Shaping a nanobody against a MazG-like protein

The target is a protein from Burkholderiaceae that contains the putative catalytic core domain of the NTP pyrophosphohydrolase MazG. The binding site follows a helical stretch and a short segment beyond it. The binder is a 118-residue nanobody, with each chain numbered sequentially rather than by an antibody scheme. All structures and binding effects here are predictions drawn from computer models, not measurements.

Target sequence: MMTLSQYFLVKIAEEAAEVAQIALKAAHFGLSEVQPGRDESNAQRIYAEMNDLLAMVYELGNVANGEFDFIEDDSAQVNKMEKVASYLGYSQSLGLVATPSTDASGADKRNGNV

Starting nanobody: QVQLQESGGGLVQAGGSLRLSCAASGSDFDRLLHGWYRQAPGKEREFVAAIDGGDITYYADSVKGRFTISRDNAKNTVYLQMNSLKPEDTAVYYCAVWIIESIFQRYWGQGTQVTVSS

A model of the two together, with the target as the first chain:
């Protein structure tokens, strides 16, 4: 018999997998792409799946009797952003990811561009 | 090349307030993570506060409710309003900005001393 905490842990895993799937689709087809048969863009689907994930995280907190109390940690988030930014810079230096000077579709600060 | 100029540090009694400013030049300010770190003697530099290009703010737990970060995009300036200061807030405060030009780069200011006396 599954406990309530185990039930919501399974839900967190399911929602995390949905976030991963939509993020990969958006990387492949674009954030603004609307899949045939849908009304929402991949960006909007990511927003929805992220909210679904967070809802299950909070429900776990409601049933875990003090064993689980998720509160967003701004320092941890900034730490991750800094780490990922340095990996991005390294990938760009290898020529694997676009830079503002090589990204004709999205760069706002290009010398000689409109 | 981004350059940062901090100002507003000084000596203040516990419970007092200070406002730090950091002016950035030479970069597109609208898309930067721009923030403040501090370093007390004998300690590692620690995150204090940051604001991103969408005006989302981030705070270390030790300063939440007492410090407020804001910015003026027209002046490319970020402000740290520091209220209810404690002796534990004594440190050199460093402005930092994160940009992506050709590659990822982070720029630091020279630091401004904040001293809170009891």
């Amino acid at each position: 018999m599954m406990t309530l905490s185990q039930y919501f842990l399974v839900k967190i895993a399911e929602e995390a997998a949905e976030v991963a799937q939509i993020a990969l689709k958006a990387a492949h087809f674009g954030l603004s792409e609307v899949q045939p048969g849908r009304d929402e863009s991949n960006a909007q689907r990511i927003y929805a799946e992220m909210n679904d994930l967070l809802a299950m995280v909070y429900e776990l907190g409601n049933v875990a009797n003090g064993e689980f109390d998720f509160i967003e940690d701004d320092s941890a988030q900034v730490n991750k952003m800094e780490k990922v930014a340095s990996y991005l810079g390294y990938s760009q230096s290898l020529g694997l990811v676009a830079t503002p000077s090589t990204d004709a579709s999205g760069a706002d600060k290009r010398n000689g561009n409109v | 090349q981004v350059q940062l100029q901090e100002s507003g540090g000084g000596l203040v009694q516990a419970g007092g307030s200070l406002r730090l400013s950091c002016a950035a030049s030479g970069s597109d300010f609208d898309r930067l993570l721009h923030g403040w770190y501090r370093q007390a003697p004998g300690k590692e530099r620690e995150f204090v506060a940051a604001i991103d290009g969408g005006d989302i703010t981030y705070y270390a737990d030790s300063v939440k409710g007492r410090f407020t970060i804001s910015r003026d995009n027209a002046k490319n300036t970020v402000y740290l309003q520091m209220n209810s200061l404690k002796p534990e807030d004594t440190a050199v405060y460093y402005c930092a900005v994160w940009i992506i030009e050709s590659i990822f780069q982070r720029y630091w200011g020279q630091g401004t001393q904040v001293t809170v006396s009891s």

Initially, the nanobody's framework and CDR2 loop meet the target from Asp74 to Glu82, while CDR3 extends from Glu82 toward Gln92 and Pro100. Each step is compared with the baseline, the best design so far.

We begin with R106L in CDR3, where Arg106 grazes the target's Glu82. For R106L, predicted binding to the target is lower. The variant has no reliable pose, so its contacts are unknown. Leucine may cost the binder a useful positive charge near the glutamate, and Arg106 stays.

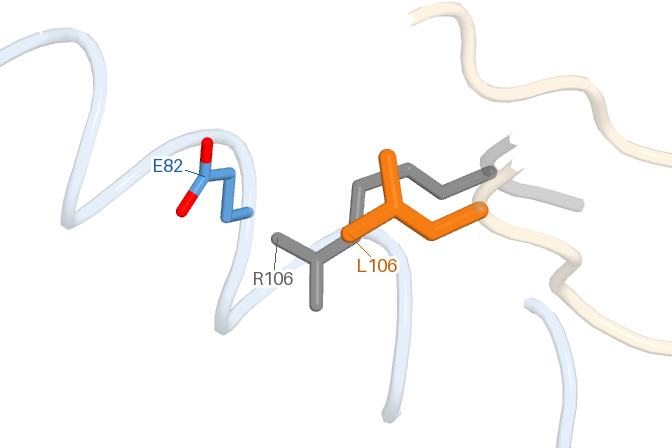
R106L near the target's Glu82, with the old side chain gray, the new one orange and target residues blue. Each close-up shows one of several predicted models, with close polar atoms joined by dashes; the text follows the consensus of the predictions, so the two can differ.

Next comes I56K, at a CDR2 isoleucine with no lasting target contact. The I56K variant is predicted to bind the target better. Lys56 makes no steady contact either, and the binder's Phe104 loses a backbone hydrogen bond to the target's Gln92, so the contacts do not explain the gain. I56K enters the baseline.

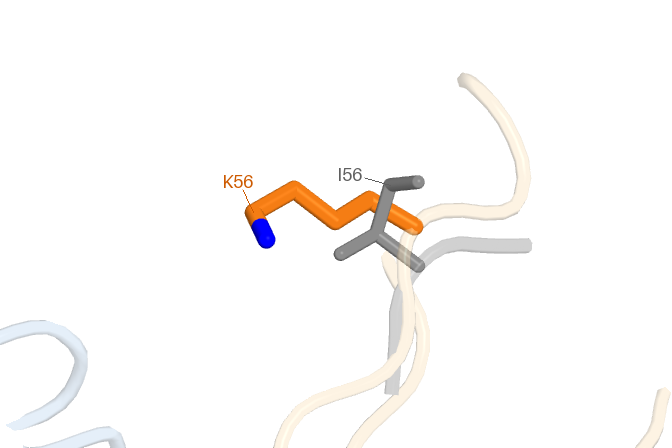
I56K, with no target residue close enough to be drawn.

Y58G removes a CDR2 tyrosine that lies against the target's Asp74, Val78 and Met81. The likely effect is that binding gets much weaker. No convincing pose emerges. Glycine has no side chain, so it presumably leaves the nonpolar surface of Val78 and Met81 uncovered. Tyr58 is retained.

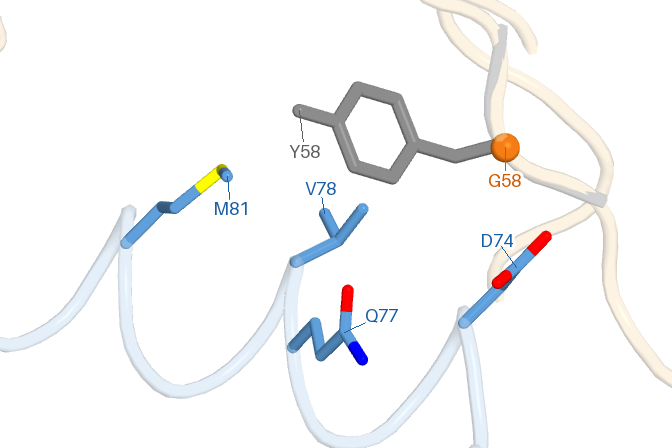
Y58G laid onto the earlier design's pose, beside the target's Asp74, Gln77, Val78 and Met81.

R106K again replaces the arginine at the edge of the target's Glu82. In the model, it appears inconsequential for binding. Lys106 forms a salt bridge with Glu82. Since lysine serves where leucine does not, positive charge is probably what this position needs. The baseline keeps arginine.

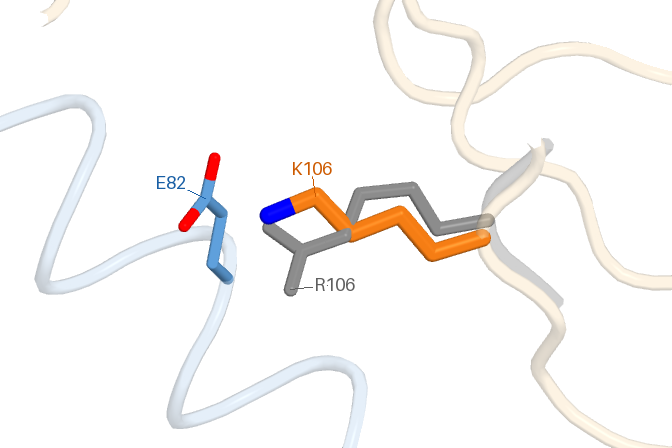
R106K beside the target's Glu82.

Y58K puts lysine in place of the ring covering the target's Asp74, Val78 and Met81. For Y58K, computed binding is lower, and the pose is uncertain. Although lysine could in principle pair with Asp74, its slender, flexible chain may be a poor substitute for a broad packing surface. It is discarded.

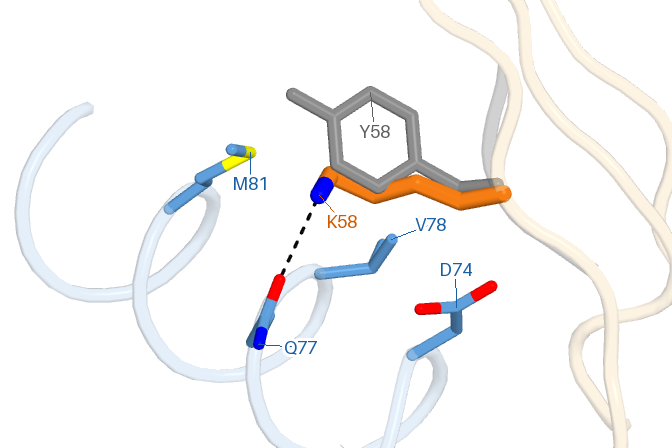
Y58K with the target's Asp74, Gln77, Val78 and Met81.

The next step combines D30Y and S102L. Asp30 in CDR1 has no steady contact, and Ser102 in CDR3 brushes the target's Gln92 and Thr99. The variant is predicted to bind about as well as the baseline. Tyr30 rests on Val114, the target's terminal residue, while Leu102 only skims Thr99. A chain end is often mobile, which may make that new contact worth little. Neither substitution is kept.

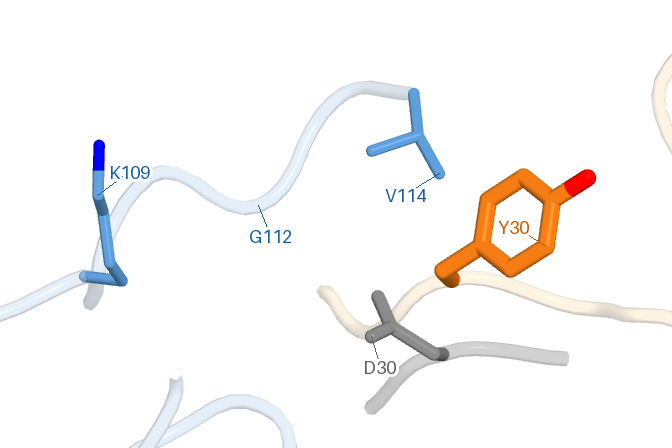
D30Y with the target's Lys109, Gly112 and Val114.

S102D alone changes the serine that lightly meets the target's Gln92 and Thr99. The likely effect is that binding gets neither stronger nor weaker. Asp102 makes only glancing contact with Thr99 and Ser101, perhaps too little to matter. Serine remains.

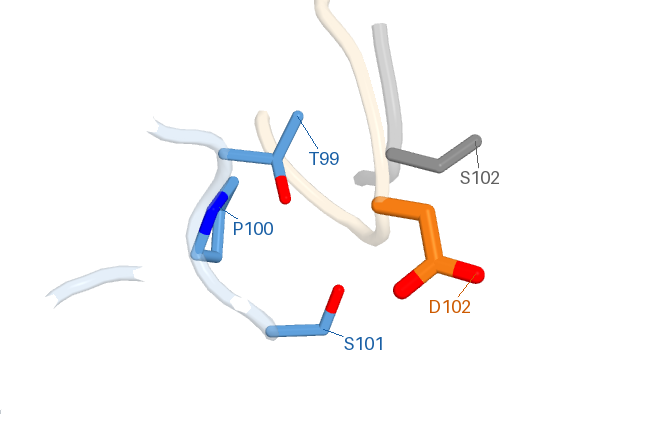
S102D with the target's Thr99, Pro100 and Ser101.

Y58R returns to the tyrosine lying on the target's Asp74, Val78 and Met81. It appears to make little difference to predicted binding. Arg58 packs against Asp74 and Val78 and hydrogen-bonds to Gln77, though it no longer covers Met81. Elsewhere, the binder's Trp98 gains contact with the target's Ala85. Arginine's flat guanidinium group may imitate a ring in a way that lysine's tip cannot. With no clear gain, tyrosine stays.

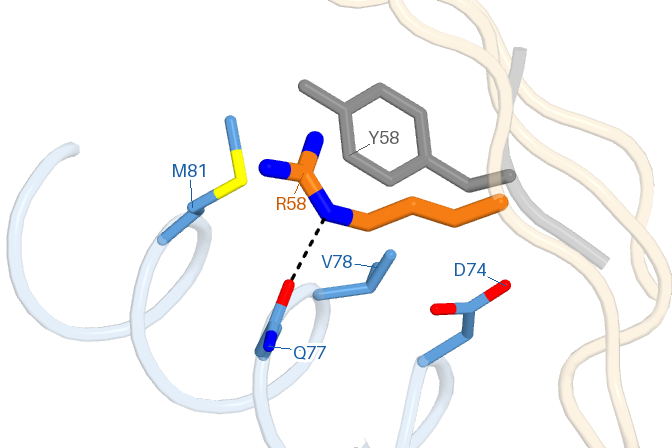
Y58R with the target's Asp74, Gln77, Val78 and Met81.

T57R alters the neighboring CDR2 threonine, which just reaches the target's Asp74. For T57R, predicted binding holds steady. Arg57 is likewise only marginally in contact with Asp74, suggesting that an opposite charge adds little unless it is placed to pair closely. It is not adopted.

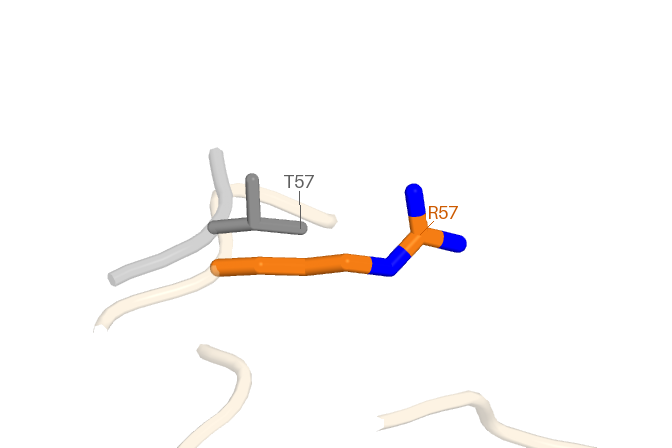
T57R, with no target residue near enough to be shown.

D30E lengthens the CDR1 aspartate, which has no persistent target contact. The variant is expected to bind about as well. Glu30 also stays unengaged, although the binder's Trp98 gains contact with the target's Ala85 and Phe104 recovers its backbone hydrogen bond to Gln92. Position 30 seems peripheral, and the baseline is unchanged.

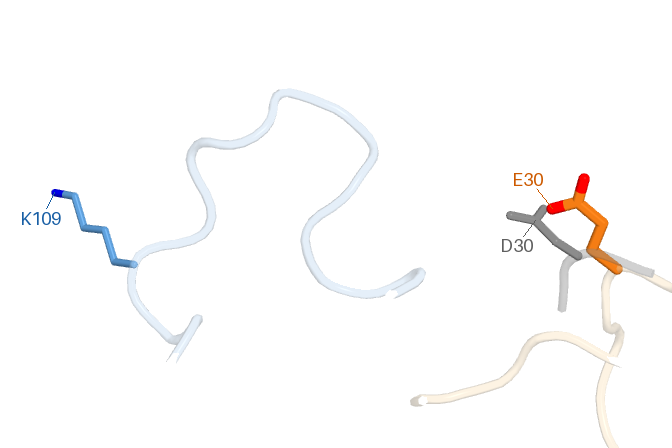
D30E near the target's Lys109.

Y58S replaces the ring on the target's Asp74, Val78 and Met81 with serine. The likely effect is that binding gets much weaker, and no dependable pose is found. Serine preserves a hydroxyl group but not the reach or surface of tyrosine. Together with the glycine result, this suggests that the position needs bulk. Tyr58 stays.

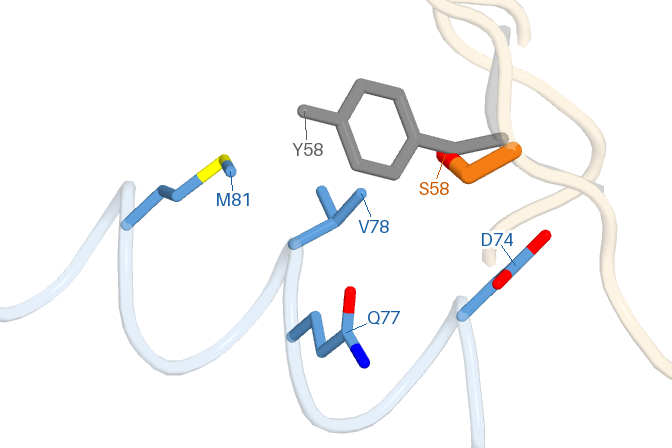
Y58S laid onto the earlier design's pose, beside the target's Asp74, Gln77, Val78 and Met81.

I100Y and I103R change CDR3 together. Ile100 sits against the target's Leu88 and Pro100, while Ile103 grazes Gly89 and Gln92. The pair appears strongly detrimental to predicted binding and yields no trustworthy pose. Both new side chains are larger and may crowd the loop against the target, but their effects cannot be separated. Both are dropped.

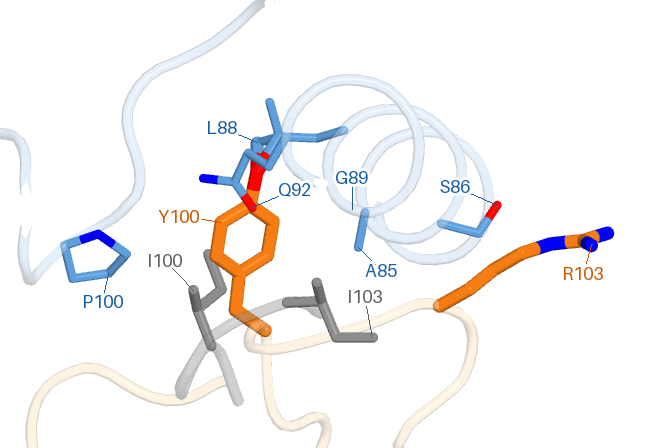
I100Y and I103R with the target's Ala85, Ser86, Leu88, Gly89, Gln92 and Pro100.

W98K replaces a CDR3 tryptophan that both packs against and hydrogen-bonds to the target's Glu82. For W98K, computed binding is far lower, with no well-defined pose. Lysine complements the glutamate's charge, but probably cannot replace an indole, which combines a broad surface with a rigidly placed hydrogen-bond donor. Trp98 is retained.

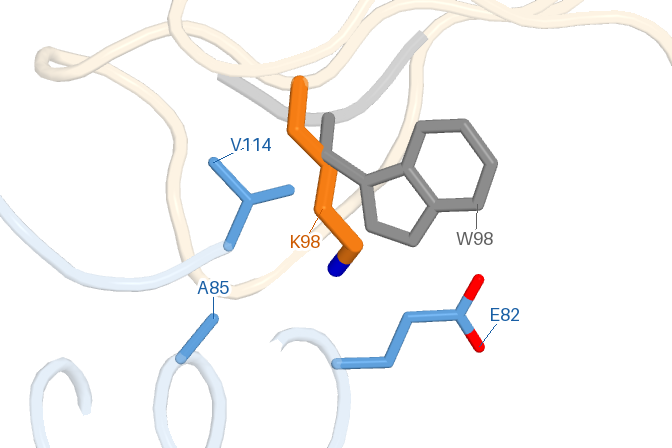
W98K with the target's Glu82, Ala85 and Val114.

I100Q changes the isoleucine resting on the target's Leu88 and Pro100. The variant is predicted to bind the target better. Gln100 keeps the Pro100 contact, gives up Leu88, and the pose shifts. The binder's Trp98 now packs against Ala85 and Ser86, and Ile103 against Gly89, while Phe104 leaves Ala85. Glutamine, unbranched near the backbone, may let CDR3 settle more closely along the helix. I100Q joins I56K in the baseline.

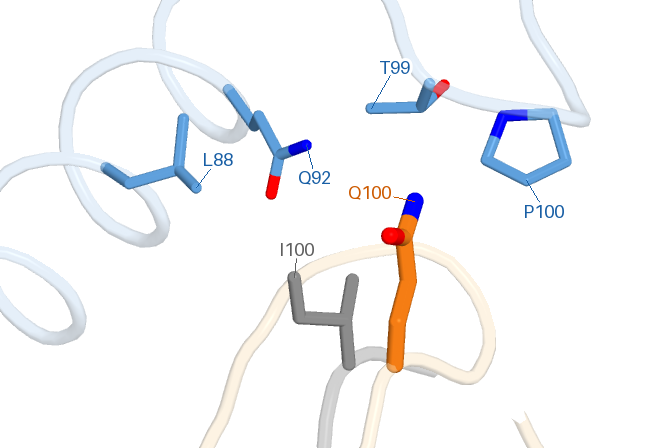
I100Q with the target's Leu88, Gln92, Thr99 and Pro100.

H34D and S102E follow as a pair. His34 in CDR1 has no steady contact, and Ser102 lightly touches the target's Gln92, Thr99 and Pro100. The likely effect is that binding gets stronger. Asp34 makes no lasting contact, but Glu102 packs against Thr99 and hydrogen-bonds to Thr99 and Ser101. The binder's Ala50 also comes to rest on the target's Val78. Glutamate may reach partners that the shorter aspartate only brushed, although aspartate was tried on an earlier baseline and neither of the present substitutions is tested alone. Both are carried forward.

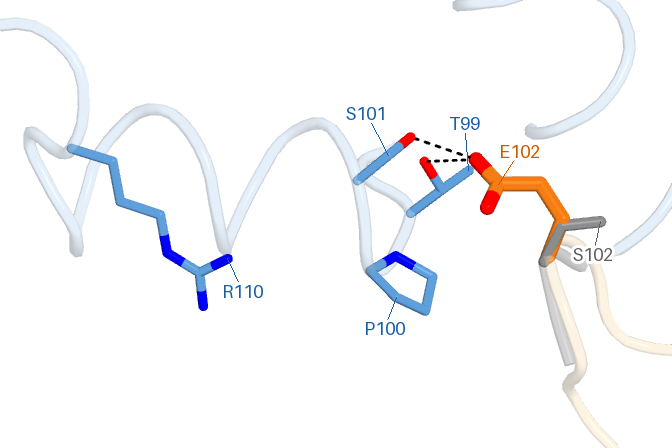
S102E with the target's Thr99, Pro100, Ser101 and Arg110.

E101S and I103L alter the CDR3 residues on either side of Glu102. Glu101 skims the target's Pro100, and Ile103 lies against Gly89, Gln92 and Ser93. The pair appears detrimental to predicted binding. Ser101 of the binder still only skims Pro100, while Leu103 keeps Gln92 and Ser93 but loses Gly89. Isoleucine's branching may fit better over the glycine, though the lost charge at position 101 could also be responsible. Neither is kept.

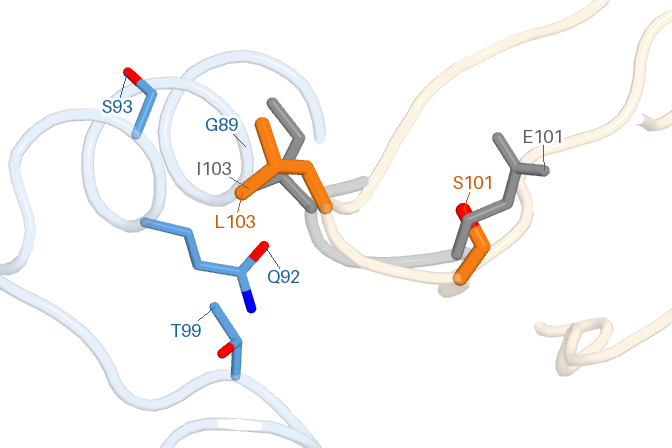
I103L and E101S with the target's Gly89, Gln92, Ser93 and Thr99.

The best design overall carries H34D, I56K, I100Q and S102E. It has a confidently modelled interface and is predicted to bind far better than the starting nanobody.

Final nanobody: QVQLQESGGGLVQAGGSLRLSCAASGSDFDRLLDGWYRQAPGKEREFVAAIDGGDKTYYADSVKGRFTISRDNAKNTVYLQMNSLKPEDTAVYYCAVWIQEEIFQRYWGQGTQVTVSS

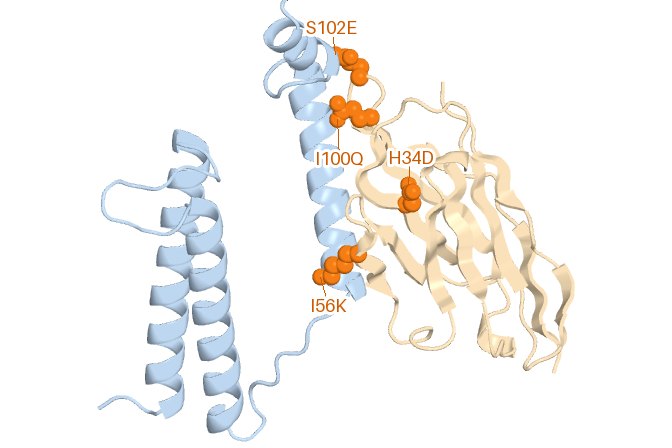
The whole final complex, with the target pale blue, the binder pale orange and the side chains that differ from the start as orange spheres.

The predictions favor a binder that covers this target's helix with broad side chains. The target's Asp74, Val78 and Met81 call for a large, flat group at position 58, either tyrosine or arginine. Around it, the binder's Phe47 and Ala50 also cover Val78, while Lys64 and the Tyr59 backbone engage Asp74. The target's Glu82 is best met by Trp98 and a positive residue at 106, supported by a hydrogen bond from Tyr37.

Farther along, the models favor glutamine at 100 against the target's Pro100, and isoleucine at 103 over Gly89, Gln92 and Ser93, with Phe104 on Leu88. Glu102, gained together with Asp34, supplies hydrogen bonds to the target's Thr99 and Ser101. Lys56 is favored without an evident contact, and the changes tried at 30 and 57 offer little. The predictions argue against glycine, serine or lysine at 58, lysine at 98, leucine at 106, and the pairs I100Y with I103R and E101S with I103L.